The target is a polyisoprenoid-binding protein from Betaproteobacteria.

Target sequence: MKRLFSALLIATSALAAHAATLQPAKSDVSFTFKQMGVPVDGTFKKFEAALDFDAKKPEAGKIAFTVDLGSVSLGDASFDAELAKAPWFDTKRNGKATFVSSAIKPTGPGKYDVAGKLTIKGASRDVTVPITVAGGIASGSVAIKRLDFKIGDGEWADTSMVANDVTVKFKLAFAGL

Starting minibinder: EKIEFKNGELIYEIKLKYKKDNGKEVEITFFLVKEDNKYKMYVKFDDEEIKLPLFLPFNSVKEFKEAIKKFLEKQ

Computed backbone of the complex, before any changes:
Amino acid sequence: MKRLFSALLIATSALAAHAATLQPAKSDVSFTFKQMGVPVDGTFKKFEAALDFDAKKPEAGKIAFTVDLGSVSLGDASFDAELAKAPWFDTKRNGKATFVSSAIKPTGPGKYDVAGKLTIKGASRDVTVPITVAGGIASGSVAIKRLDFKIGDGEWADTSMVANDVTVKFKLAFAGL
Amino acid sequence: EKIEFKNGELIYEIKLKYKKDNGKEVEITFFLVKEDNKYKMYVKFDDEEIKLPLFLPFNSVKEFKEAIKKFLEKQ
């Protein structure tokens, strides 16, 4: 094992000492986009989250979220295989999407704006994600523009057939939240 | 003009013109293909030889025709 991996594991372990634990079986990450004006729904079946959060000190919290892009499902194996290809997710080169928080701001009871960096397909954008925390579940939705991340390039960069807007929805259940 | 799909049977083909975001008119050919008892749509742009799949499954030819009709209505 190389020393870089050992150092990374130590840093991750230190954060995890105070982190809530994700419960994947009670969690969901999905998205919707339009093609020819028709909504198309998808899910990601594999994801991780590290959450260090105390409702009494929300600004001190930290969130890291990772999605396995190869786990995408549109409910059809041929569609899933197409999304893995270079015009779309290019999962051979870009296996994961990540969100890493930079600031957490309370906006109301159980509600927060989480600013951070979203990285997909090697491109990064700063986003602010509104989140509601209730009953141990962090939930919300965020609109992204797929072309900011070169998702659907080439002929698909034209938005007439596949819309640029994508709505991402999530429910992340944590033990200890 | 011969169009073949390795894993399916071509059921219906329609060619139309549409306007891209940049204002250019292009020709797009839609293909309805029956694969493993499912209907799937493919497209070809202008002179491209490559048929690109769309993520719109259909249960019938009627649904395919309705999707094309709605697309044309928004042109």

Every structure and every effect on binding described here is a computational prediction, not a measurement.

## Step 1: V43G and A67F

The binder's Val43 rests against the target's Trp156, while its helix residue Ala67 grazes the target's Met36. Mutating them to glycine and phenylalanine sharply reduces predicted binding, so the starting design remains the current lead. No reliable pose emerges, though glycine may weaken the strand and phenylalanine may crowd its neighbors.

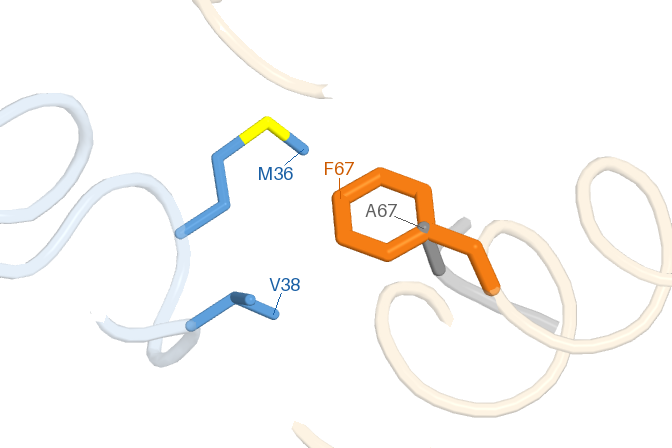
A67F near the target's Met36 and Val38, with the old side chain in gray, the new one in orange and target residues in blue. Only one of the repeated predictions is pictured each time, with dashes for its possible hydrogen bonds; a bond that most other predictions lack is treated as absent in the text.

## Step 2: K40Y and P57R

On the binder, Lys40 forms a salt bridge with the target's Asp76 and a hydrogen bond with Ser78. Both it and Pro57 touch the target's Phe79. With tyrosine and arginine in their places, predicted binding is improved, and this becomes the current lead.

Tyr40 hydrogen-bonds to Asp76, Arg57 makes a salt bridge with it, and both lie against Phe79, although the binder's Lys38 loses its own bridge to Asp76. An acid beside an aromatic ring plausibly suits side chains that combine a polar tip with a broad packing surface.

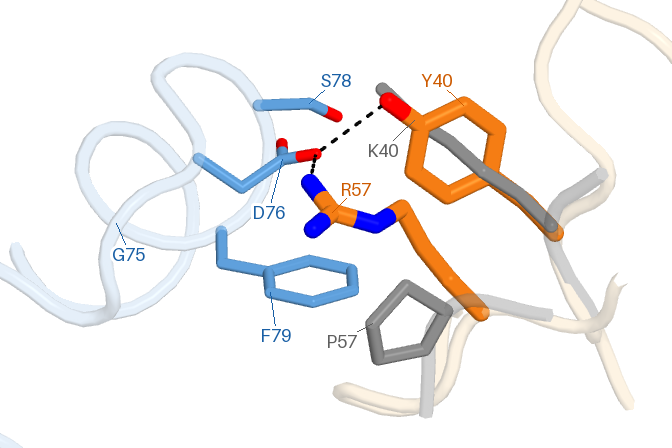
K40Y and P57R with the target's Gly75, Asp76, Ser78 and Phe79.

## Step 3: Y40N and F45N

Asparagine replaces both the binder's Tyr40, which engages the target's Asp76 and Phe79, and its Phe45, which leans on the target's Glu155. The pair is expected to reduce affinity greatly and is dropped. Neither asparagine keeps a stable contact, and the binder's Val43 loses the target's Trp156 and Met161. These small polar side chains probably cannot cover the surface the rings did.

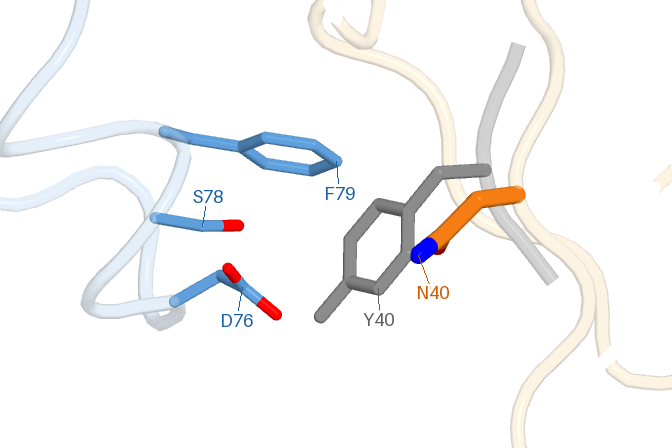
Y40N beside the target's Asp76, Ser78 and Phe79.

## Step 4: F55D and L56Y

The binder's Phe55 sits in a largely hydrophobic pocket that includes the target's Phe33, Leu74, Phe79, Leu83 and Trp88. Next door, Leu56 covers the target's Gln35, Met36 and Val38. Switching to aspartate and tyrosine is predicted to impair binding severely, and the current lead stands. There is no trustworthy pose to inspect, but burying a charge in that pocket would likely be costly.

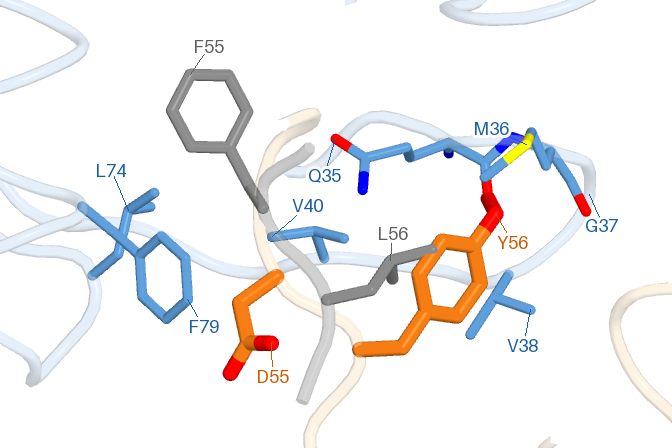
F55D and L56Y among target residues including Gln35, Met36, Val38, Leu74 and Phe79.

## Step 5: Y40H and P53H

Histidine goes in for the binder's Tyr40, partner of the target's Asp76 and Phe79, and for Pro53, which touches the target's Glu82. Predicted binding is reduced, so the pair is set aside.

His40 hydrogen-bonds to Asp76 and Ser78 and still meets Phe79, but no longer packs against Asp76. His53 trades Glu82 for Phe79. Farther off, the binder's Lys20 loses its salt bridge to the target's Glu155, leaving no single clear cause.

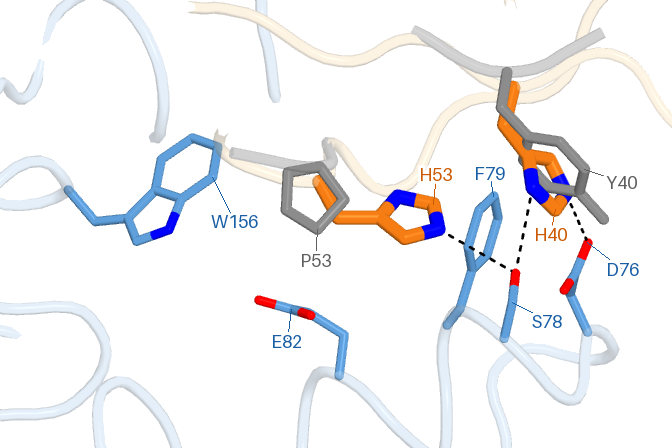
Y40H and P53H with the target's Asp76, Ser78, Phe79, Glu82 and Trp156.

## Step 6: L54S and I68V

The binder's Leu54 contacts the target's Gln35, Trp156 and Met161, while Ile68 only brushes Met36. With serine and valine there, predicted binding is essentially unchanged, and the current lead is retained. Ser54 makes only glancing contacts, and Val68 stays as peripheral as isoleucine. The leucine's packing seems to be worth less than its appearance suggests.

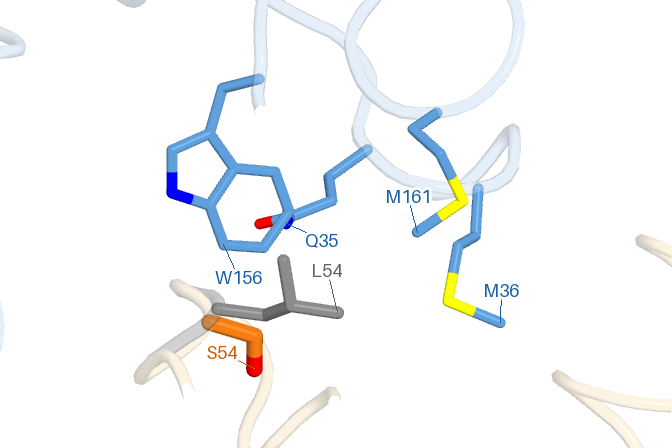
L54S near the target's Gln35, Met36, Trp156 and Met161.

## Step 7: Y18S and K20Y

In the binder's first strand, Tyr18 touches the target's Met161, and Lys20 pairs with Glu155 while lying along Asp158. Changing them to serine and tyrosine is expected to reduce affinity substantially, so neither is kept. Ser18 has no lasting contact, and Tyr20 reaches Asp158 but cannot form a salt bridge. This acidic stretch of the target may need the positive charge, the ring at 18, or both.

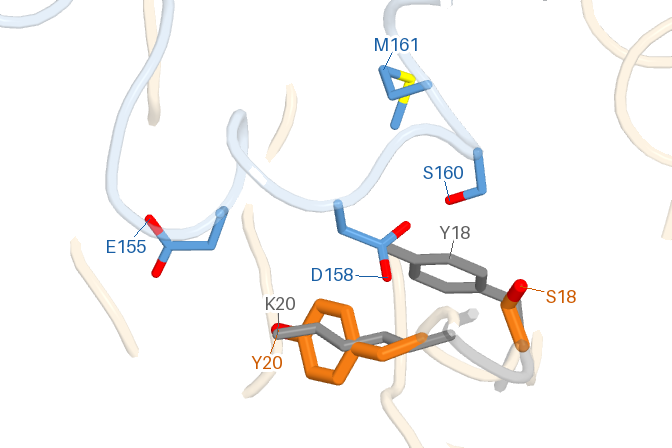
K20Y and Y18S facing the target's Glu155, Asp158, Ser160 and Met161.

## Step 8: Y40H and I68F

The binder's Tyr40, hydrogen-bonded to the target's Asp76, again becomes histidine, while Ile68, at the fringe of the target's Met36, becomes phenylalanine. Predicted binding is strongly reduced, and the variant is discarded. Phe68 does reach Met36, but His40 holds only the target's Phe79. Both pairs containing His40 fare poorly, which suggests that the longer tyrosine suits this site better.

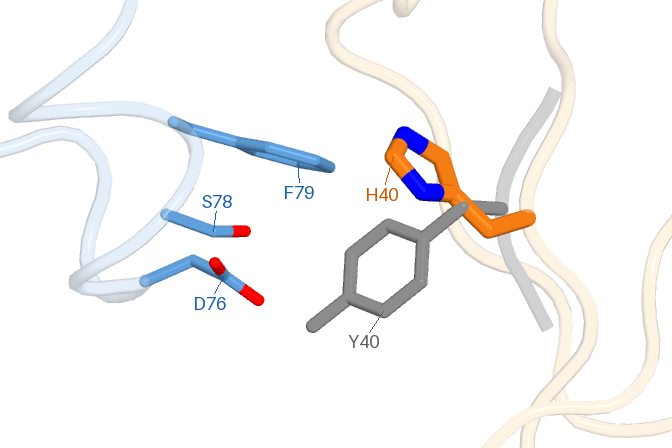
Y40H next to the target's Asp76, Ser78 and Phe79.

## Step 9: P53H and L54S

Two earlier mutations now meet in one binder loop. Pro53 touches the target's Glu82, and Leu54 lies against Gln35, Trp156 and Met161. The combination is predicted to improve binding and becomes the current lead.

His53 contacts both Phe79 and Glu82 on the target's helix, Ser54 sits lightly on the surface, and the binder's Phe55 gains the target's Val40. Replacing a rigid proline and a bulky leucine may let the loop seat Phe55 better. Since L54S was part of a neutral pair, His53 is a plausible contributor, but neither mutation is tested alone.

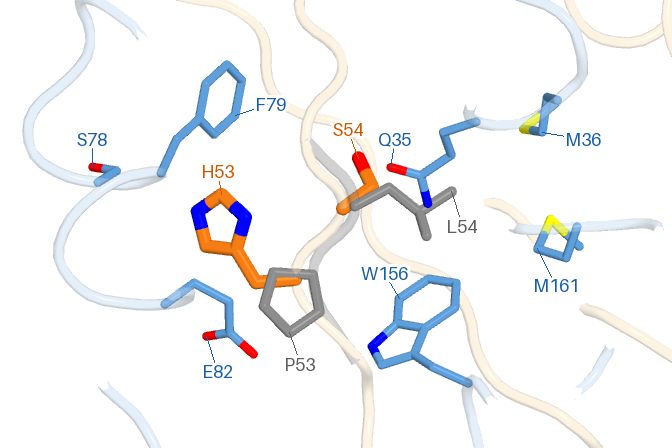
L54S and P53H with target residues including Gln35, Phe79, Glu82 and Trp156.

## Step 10: V26I and M41Q

The binder's Val26 has no persistent target contact, while Met41 rests on the target's Met36. Isoleucine and glutamine at these positions are expected to enhance affinity, and both enter the current lead.

Local contacts do not explain this, since Ile26 stays off the interface and Gln41 only skims the target's Gln35 and Met36. The effect may be indirect: the binder's Tyr18 gains packing and a hydrogen bond to the backbone of the target's Met161, and Lys20 regains its salt bridge to Glu155.

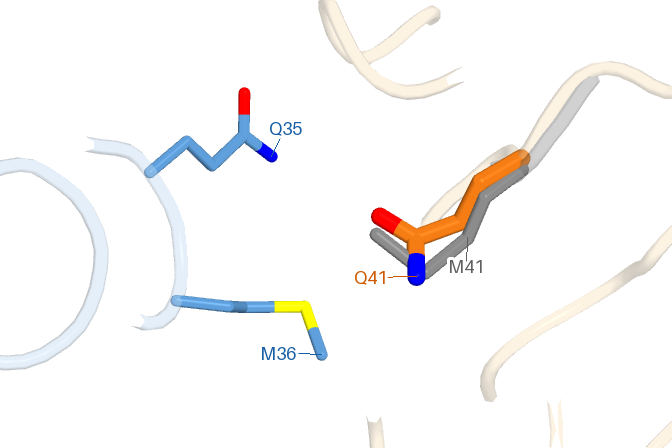
M41Q beside the target's Gln35 and Met36.

## Step 11: Y18K and S54L

The binder's Tyr18, which now hydrogen-bonds to the target's Asp158 and the Met161 backbone, becomes lysine. Ser54, in light contact with the target's Gln35, Phe79 and Trp156, reverts to leucine. Predicted binding falls steeply, leaving the current lead in place.

Leu54 recovers its old contacts, but Lys18 reaches only the target's Ser160, and the binder's Asp21 loses packing on Asp158 and Thr159. A positive charge seems a poor substitute for the tyrosine's fit, even near an acid.

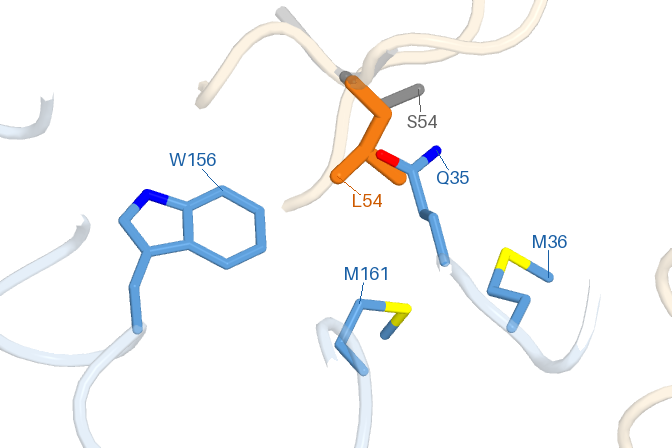
S54L with the target's Gln35, Met36, Trp156 and Met161.

## Step 12: S54F and L56I

Phenylalanine replaces the binder's lightly engaged Ser54, and isoleucine replaces Leu56, which spans the target's Gln35, Met36 and Val38. This is predicted to impair binding heavily and is not adopted.

Phe54 packs against the target's Gln35, Met36, Trp156 and Met161, yet Ile56 loses Met36 and the binder's Tyr18 loses its hydrogen bond to Met161. Bulk at 54 or branching at 56 may shift the binder enough to outweigh the added contact.

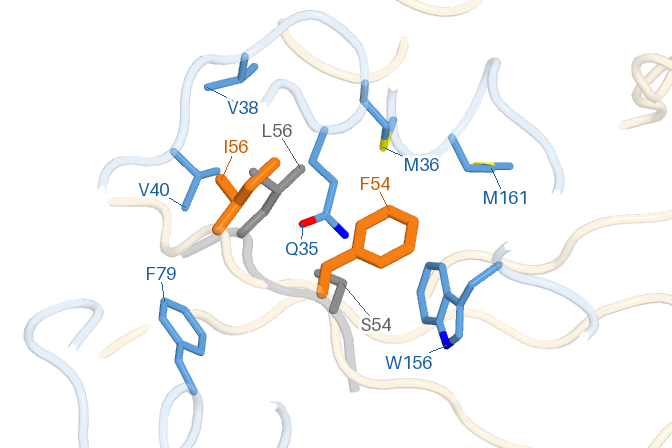
L56I and S54F among target residues including Gln35, Met36, Val38, Trp156 and Met161.

## Step 13: F45L and E48W

The binder's Phe45 now lies across the target's Glu155, Trp156 and Met161, while Glu48 sits near the like charge of Glu155. With leucine and tryptophan instead, predicted binding is much reduced, and the pair is rejected. Both new residues touch only Glu155, and the binder's Tyr18 also loses Met161. Any relief from charge repulsion apparently fails to repay the lost hydrophobic contact.

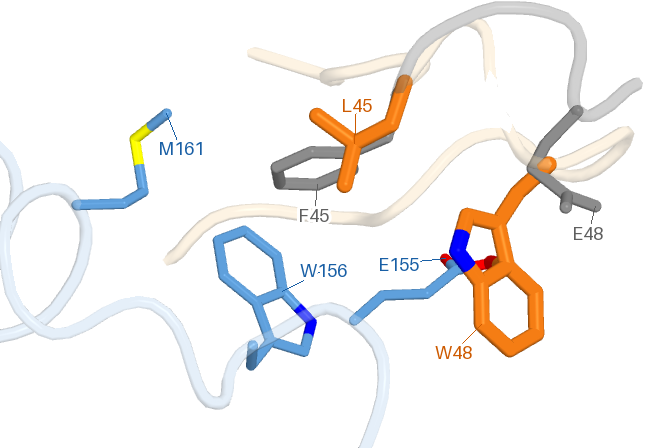
F45L and E48W by the target's Glu155, Trp156 and Met161.

## Step 14: F45K and S54N

Here the binder's Phe45, on that same patch, becomes lysine, and Ser54, skimming the target's Gln35, Phe79 and Trp156, becomes asparagine. A large loss of affinity is expected, so the current lead holds.

Asn54 makes a backbone hydrogen bond to Gln35 and touches the target's Glu82, but Lys45 hardly meets Glu155 and gives up Trp156 and Met161. Together with the asparagine and leucine variants at 45, this hints that the position needs a ring.

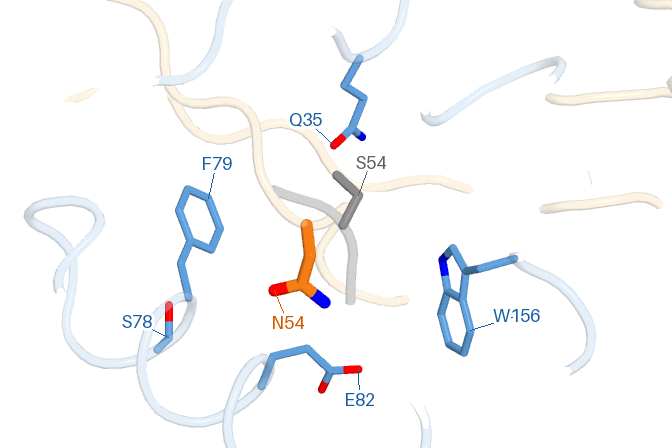
S54N with the target's Gln35, Ser78, Phe79, Glu82 and Trp156.

## Step 15: F55V and L56K

Valine replaces the binder's Phe55 in the target's hydrophobic pocket, and lysine replaces Leu56 over the target's Met36 and Val38. Predicted binding is drastically reduced, and neither mutation is carried forward. The pose is too uncertain to read, but valine probably underfills the pocket while lysine brings charge to a greasy surface.

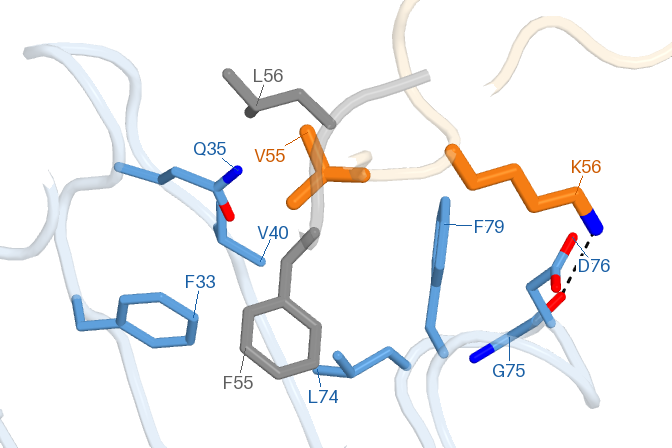
F55V and L56K near target residues including Phe33, Gln35, Val40, Leu74 and Phe79.

## Step 16: Y18N and D21W

The binder's Tyr18 grips the target's Asp158 and Met161. Asp21, despite sharing the charge of Asp158, hydrogen-bonds to it through the backbone and also to the target's Thr159. Mutating them to asparagine and tryptophan is predicted to impair binding, and the current lead stays.

Asn18 makes no steady contact. Trp21 packs on Asp158 and Met161 and hydrogen-bonds to the target's Glu155 backbone, which may partly offset the loss of Thr159 and of the binder's Lys20 salt bridge.

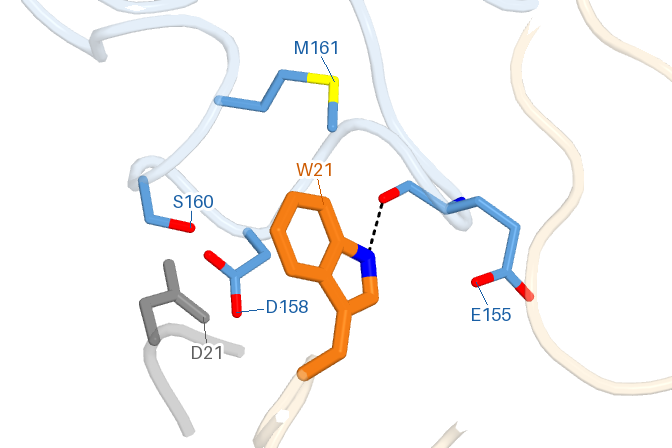
D21W with the target's Glu155, Asp158, Ser160 and Met161, the old binder overlaid on the new pose.

## Step 17: Y18H and H53P

Histidine replaces the binder's Tyr18 at the target's Asp158 and Met161, while His53, against the target's Phe79 and Glu82, returns to proline. The pair is expected to reduce affinity and is not kept. His18 hydrogen-bonds to Asp158 and Ser160 but loses Met161, and Pro53 keeps only Glu82. Each gives up a hydrophobic partner, so either could account for the decline.

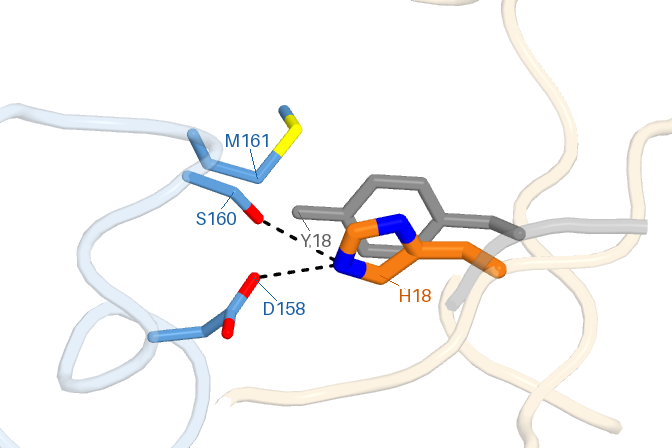
Y18H beside the target's Asp158, Ser160 and Met161.

## What this target wants

The best design is the lead from step 10, carrying V26I, K40Y, M41Q, P53H, L54S and P57R. Its predicted binding is greatly improved over the start, and its interface is modelled with confidence.

Final sequence: EKIEFKNGELIYEIKLKYKKDNGKEIEITFFLVKEDNKYYQYVKFDDEEIKLHSFLRFNSVKEFKEAIKKFLEKQ

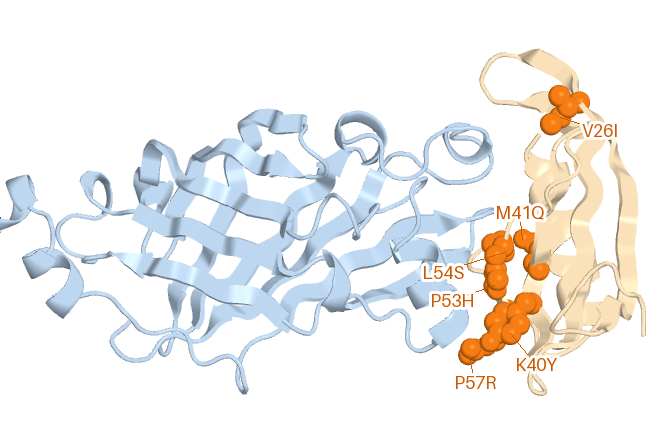
The final complex, with the target in pale blue, the binder in pale orange and side chains that differ from the start as orange spheres.

Because mutations came in pairs, the preferences at single positions are inferences. The predictions favor a hydrophobic anchor, with the binder's Phe55 filling the pocket around the target's Phe33, Leu74, Phe79, Leu83 and Trp88, and Leu56 covering Met36 and Val38. Around the target's Asp76, Phe79 and Glu82, they favor side chains that can both pack and make polar contacts: the binder's Tyr40, Arg57 and His53, with a small serine at 54.

Along the target's Glu155 to Met161, the favored binder residues are Val43 and Phe45 for packing, Tyr18 for packing and hydrogen bonds, Lys20 for charge pairing and Asp21 for hydrogen bonds. The predictions argue against shrinking or charging the aromatics at 18, 40, 45 and 55, and against adding bulk at 54 merely to touch more of the target.